Shaping a nanobody against a Cytophagales nucleotidyltransferase domain protein

The surface this nanobody covers joins a helical patch, where leucine and tyrosine lie among positively charged side chains, to a neighbouring strand and its loops. It belongs to a nucleotidyltransferase domain-containing protein from Cytophagales.

The target sequence is: METTYQPKALSPDQLQALSQEVKQALTELYGERLAQVVLYGSYARGDFRAESDIDYMVILNDTEVKSANEIRYMIDAVYDLSEKHTTLISVKPTSLKKYLQSDLFLYQDVRREGKVV

The starting nanobody is: EVQLVESGGGLVQPGGSLTLSCAASGSTSGIYAMAWYRQAPGKKRELVAGILDSGYKGYADSVKGRFTISRDNAKNSVYLQMNSLRAEDTAVYYCAVPQLRTGKDFHWGQGTLVTVSS

All structures and binding outcomes here are computer predictions, not measurements. Numbering runs sequentially along each chain, without an antibody scheme. Each variant makes replacements in the template, the best nanobody so far.

At the start, the binder's framework residues Tyr37 and Leu47 meet target Leu100. Among its binding loops, CDR1 reaches target Tyr99, CDR2 covers target Ala35 and Leu96, and CDR3 gathers around target Arg111.

What does Phe106Met do in CDR3? Predicted binding is about the same, and the template stays. Phenylalanine rests against target Leu100 and Arg111, whereas flexible methionine keeps only Arg111. Binder Gln99 gains contact with that arginine and a hydrogen bond to the backbone of target Gly114, which may offset the loss.

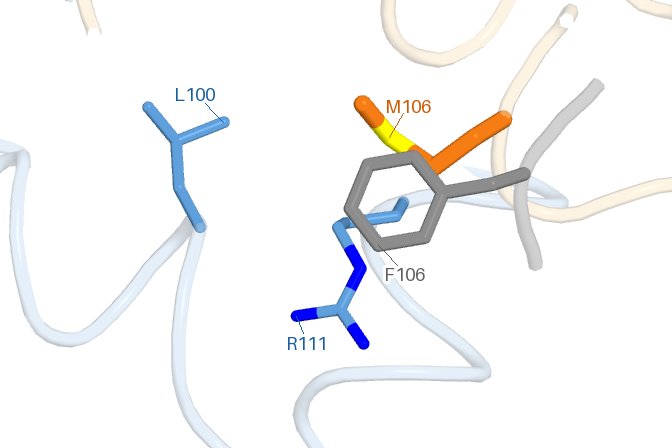
Phe106Met beside target Leu100 and Arg111, with the old side chain gray, the new one orange and target residues blue. In every panel, a dashed line is a polar contact in that particular model; the text goes by what most predictions agree on, which may be fewer bonds.

Does adding a methyl group in CDR2 with Gly58Ala matter? It is predicted to strengthen binding, and Ala58 joins the template. Glycine only grazes target Leu96, while alanine sits against both Leu96 and Lys97. The methyl probably fills a small gap beside the leucine and the lysine's hydrocarbon stem.

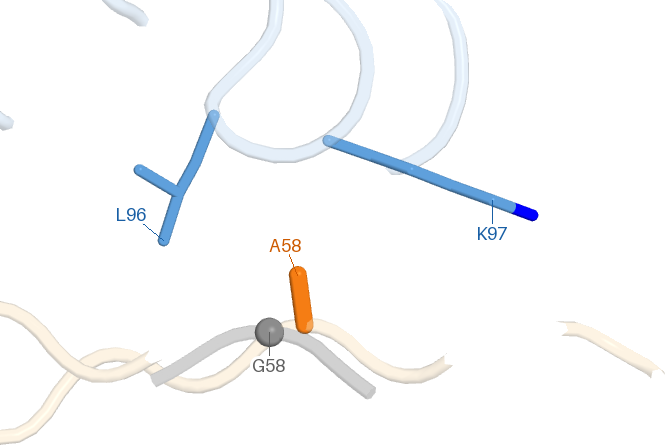
Gly58Ala beside target Leu96 and Lys97.

How does Ala35Ile + Leu100Lys fare? It comes out far behind in the prediction and is dropped. In the template, binder Ala35 in CDR1 lightly touches target Leu100, and binder Leu100 in CDR3 brushes target Arg111 and Arg112. The variant cannot be placed reliably, so its contacts are unknown. Isoleucine could crowd the interface, or lysine could repel the arginines, but neither can be singled out.

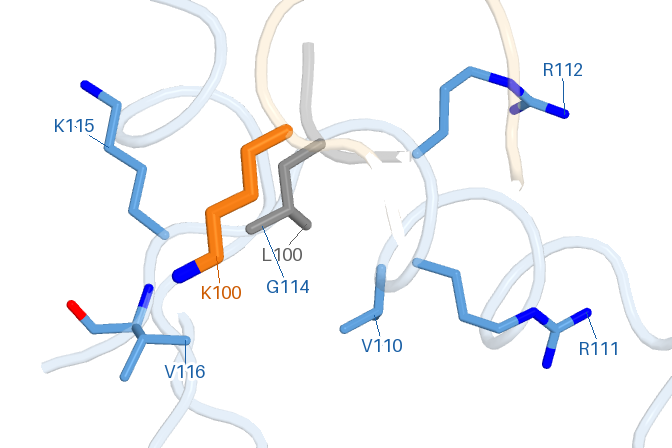
Leu100Lys laid onto the template's pose, near target Arg111, Arg112, Lys115 and Val116.

What follows from Lys57Thr in CDR2? The prediction is essentially level, so lysine stays. Either side chain only skims target Leu96, suggesting that the interface makes little use of length or charge here.

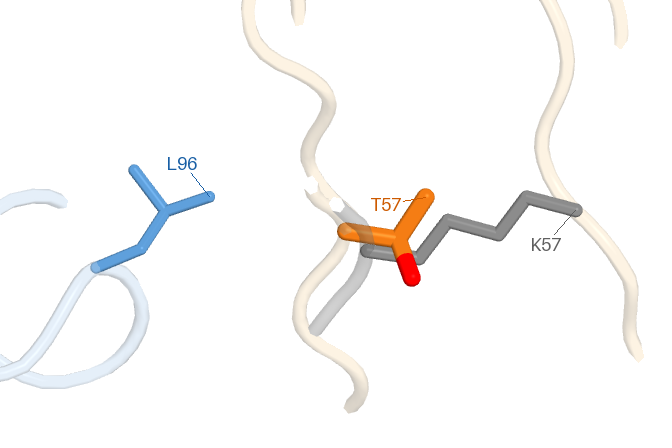
Lys57Thr beside target Leu96.

What if Tyr56Phe removes a hydroxyl from CDR2? Little change in binding is expected, and tyrosine remains. Tyrosine contacts target Asn61 and Leu96 and hydrogen-bonds to the Asn61 backbone. Phenylalanine loses that bond but lies against target Ala35 and Asn61, so ring contact seems sufficient in this template.

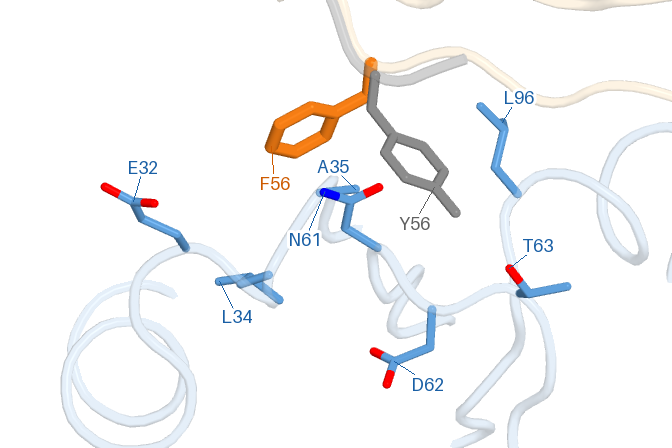
Tyr56Phe among target Ala35, Asn61 and Leu96.

Where does Tyr32Phe + Ser54Asn land? It comes out ahead in the prediction, and both replacements enter the template. In CDR1, Phe32 keeps the ring's contacts with target Gln36, Tyr99 and Val116, while giving up a hydrogen bond to Tyr99. In CDR2, Ser54 has no steady partner, but the longer asparagine hydrogen-bonds to the backbone of target Ala35. Binder Pro98 also gains contact with target Tyr99. The new bond is a plausible contributor, though the paired replacements cannot be credited separately.

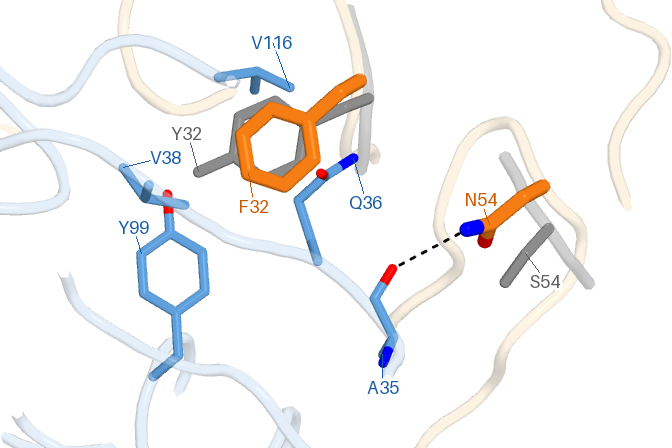
Tyr32Phe + Ser54Asn with target Ala35, Gln36, Tyr99 and Val116.

Does Tyr59Phe in CDR2 shift anything? Predicted binding hardly moves, and the template is unchanged. Both rings make only glancing contact with target Lys97, so the hydroxyl appears to contribute little.

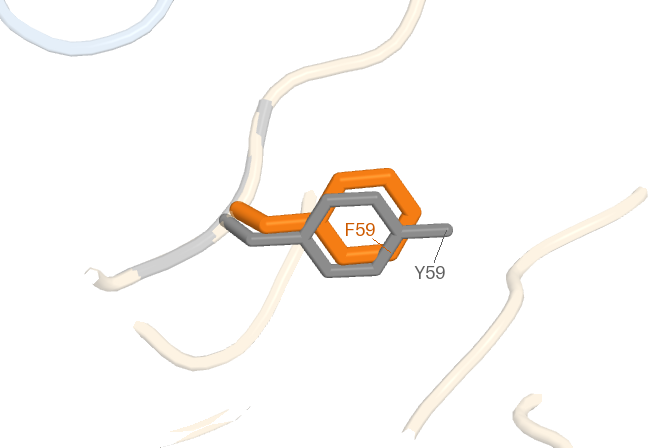
Tyr59Phe, with no target residue close enough to be drawn.

What happens when Tyr56Leu trades a ring for a branched chain? The variant comes out about even in the prediction and is not kept. In this template, tyrosine hydrogen-bonds to the backbone of target Glu32 and touches Ala35 and Asn61. Leucine instead meets target Asn61 and Leu96. Binder Leu52 loses target Ala35, while the backbone of binder Tyr59 gains a hydrogen bond to target Lys97, so the changes may cancel.

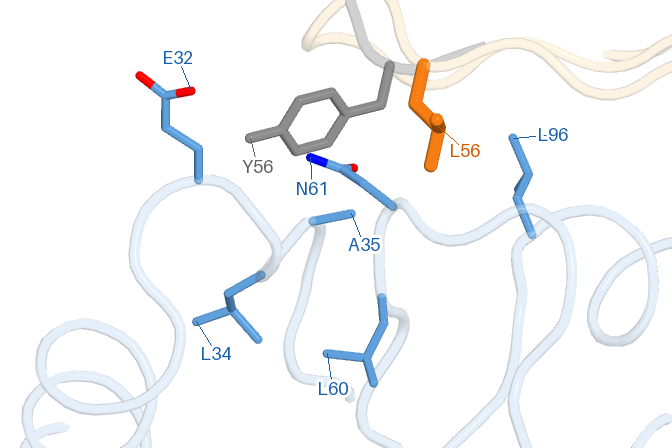
Tyr56Leu among target Glu32, Ala35, Asn61 and Leu96.

What about Pro98Leu in CDR3? It is predicted to improve binding greatly, and Leu98 is carried forward. Both residues lie against target Tyr99 and Arg111, but leucine may fill that space more fully, and removing proline may let the loop settle differently. Elsewhere, binder Tyr56 gains contact with target Glu32 and a hydrogen bond to the target's Leu34 backbone, and binder Lys64 bonds to target Thr63. Binder Leu52 loses target Ala35, and binder Asp105 loses target Gln108 and Arg112. The benefit may therefore involve a shift across the interface.

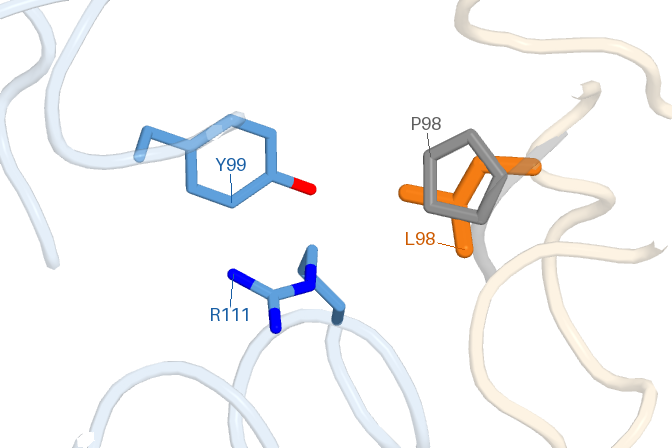
Pro98Leu beside target Tyr99 and Arg111.

How does reversing a CDR3 charge with Arg101Glu play out? It is expected to make little difference, so arginine stays. Arginine sits near the similarly positive target Lys115. Glutamate removes that pairing but scarcely reaches the lysine, perhaps leaving either charge screened by water.

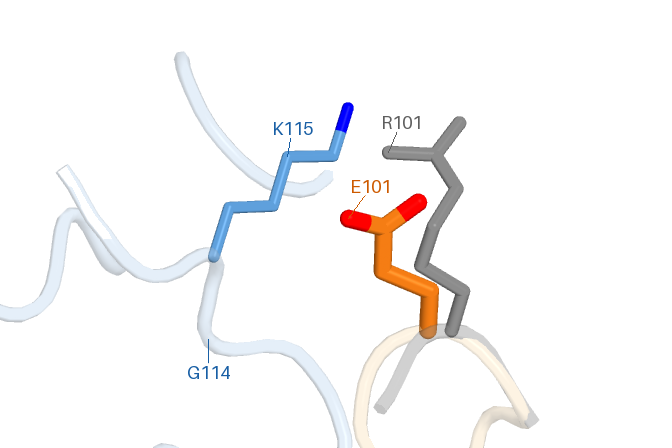
Arg101Glu near target Gly114 and Lys115.

What comes of Gly103Lys in the same loop? Predicted binding holds steady, and glycine is retained. Both residues have only marginal contact with target Arg112, so the added chain can probably keep its charge out of the way.

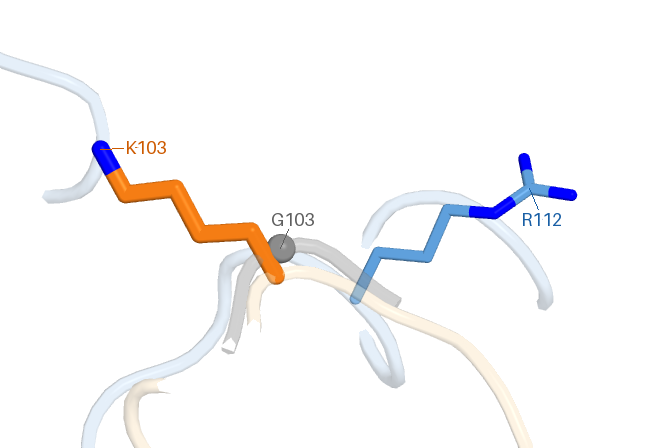
Gly103Lys near target Arg112.

How does Asn54Ser + Ala58His compare? It is predicted to weaken binding sharply and is set aside. Serine loses the hydrogen bond to the backbone of target Ala35, while histidine still meets target Leu96 and Lys97 with much more bulk. Binder Tyr56 loses close contact with target Glu32 and Leu34, and binder Asp61 loses its salt bridge to target Lys97, although binder Phe106 gains target Leu100. The missing bond, crowding by histidine, or both could be responsible.

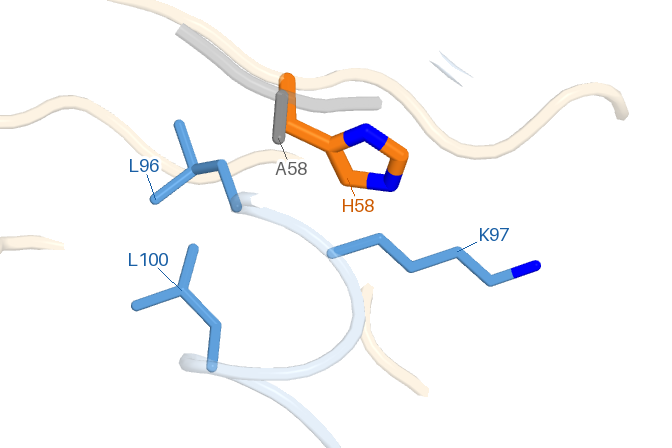
Ala58His beside target Leu96, Lys97 and Leu100.

What if Asp105Gln puts a neutral amide in CDR3? This is expected to hurt considerably, and aspartate stays. Aspartate lies against target Arg111 and forms a salt bridge with it. Glutamine hydrogen-bonds to target Gln108 and Arg111 and touches Arg112, yet these neutral contacts apparently cannot replace a negative charge on so positive a patch.

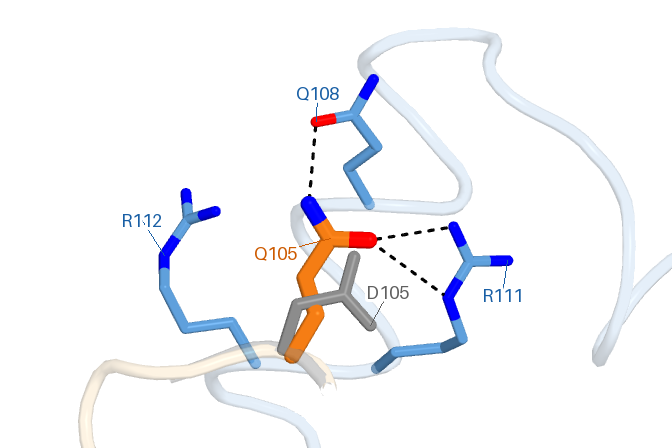
Asp105Gln with target Gln108, Arg111 and Arg112.

What does a larger ring do in Tyr56Trp? It is predicted to impair binding severely, so the template keeps tyrosine. Tryptophan still touches target Glu32, Ala35 and Asn61, but loses contact with Leu34 and the hydrogen bonds to the Glu32 and Leu34 backbones. Since phenylalanine and leucine are tolerated without a hydroxyl, bulk is a likely cause. Those variants come from earlier templates, however, so the bonds may also matter here.

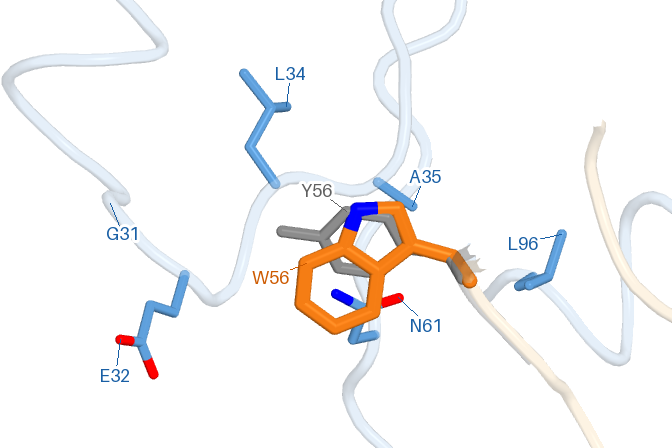
Tyr56Trp among target Glu32, Leu34, Ala35 and Asn61.

Does adding a hydroxyl with Phe106Tyr alter the picture? The prediction is roughly unchanged, and phenylalanine remains. Tyrosine preserves the contact with target Arg111, reaches target Leu100 and hydrogen-bonds to its backbone. The contacts do not explain why these additions bring no advantage.

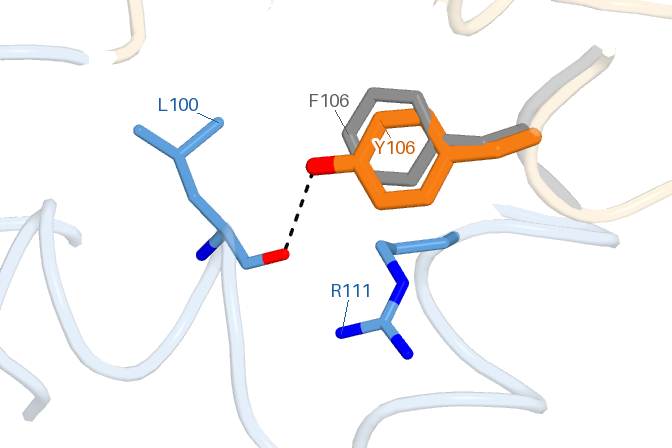
Phe106Tyr beside target Leu100 and Arg111.

What is the effect of Asp105Trp? It falls far behind in the prediction and is not adopted. Tryptophan cannot form aspartate's salt bridge to target Arg111, and no dependable bound arrangement emerges. Loss of charge would fit both this and the glutamine result, with bulk possibly adding to the cost.

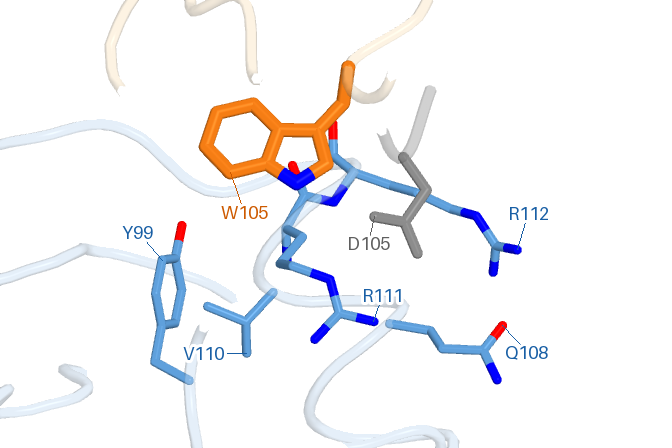
Asp105Trp laid onto the template's pose, near target Gln108, Arg111 and Arg112.

How does Asn54Tyr turn out? It is expected to hurt binding badly, and asparagine stays. Asparagine hydrogen-bonds to the backbone of target Ala35, whereas the tyrosine variant has no trustworthy placement. A large ring may not fit so close to the target strand.

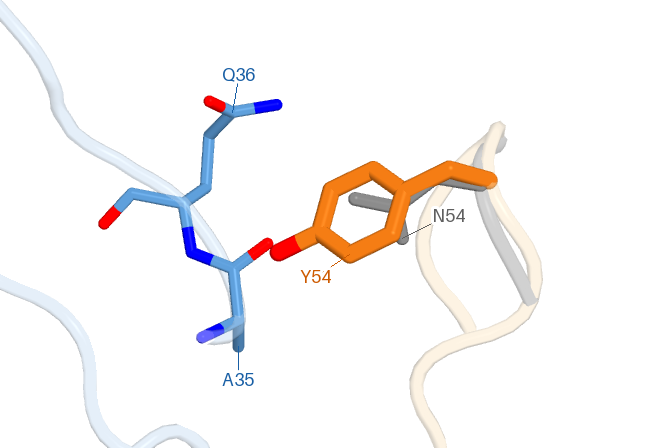
Asn54Tyr laid onto the template's pose, near target Ala35 and Gln36.

The best design overall carries Tyr32Phe + Ser54Asn + Gly58Ala + Pro98Leu. It comes out far ahead of the start in the prediction, with a confidently modelled interface.

Its sequence is: EVQLVESGGGLVQPGGSLTLSCAASGSTSGIFAMAWYRQAPGKKRELVAGILDNGYKAYADSVKGRFTISRDNAKNSVYLQMNSLRAEDTAVYYCAVLQLRTGKDFHWGQGTLVTVSS

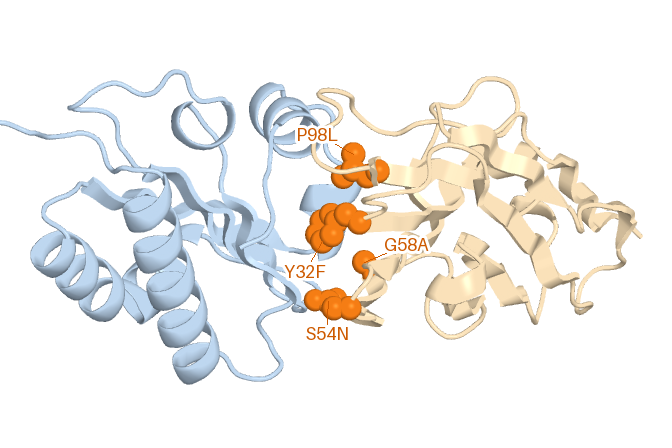
The whole final complex, with the target pale blue, the binder pale orange and side chains that differ from the start as orange spheres.

Against this target, the predictions favor leucine at binder position 98, beside target Tyr99 and Arg111, and negatively charged aspartate at 105 to pair with that arginine. In CDR2 they favor a small alanine at 58, against target Leu96 and Lys97. Asparagine at 54, reaching the target backbone, is favored together with phenylalanine at 32. Binder Tyr56 suits the edge of the target strand, while framework Tyr37 and Leu47, never varied here, cover target Leu100.

The predictions are largely indifferent to the replacements tried at binder positions 57, 59, 101, 103 and 106. They disfavor losing the charge at 105, tyrosine at 54, tryptophan at 56, and the combinations Ala35Ile + Leu100Lys and Asn54Ser + Ala58His. Overall, they favor a binder that keeps its salt bridge to target Arg111 and fills nonpolar gaps without crowding CDR2.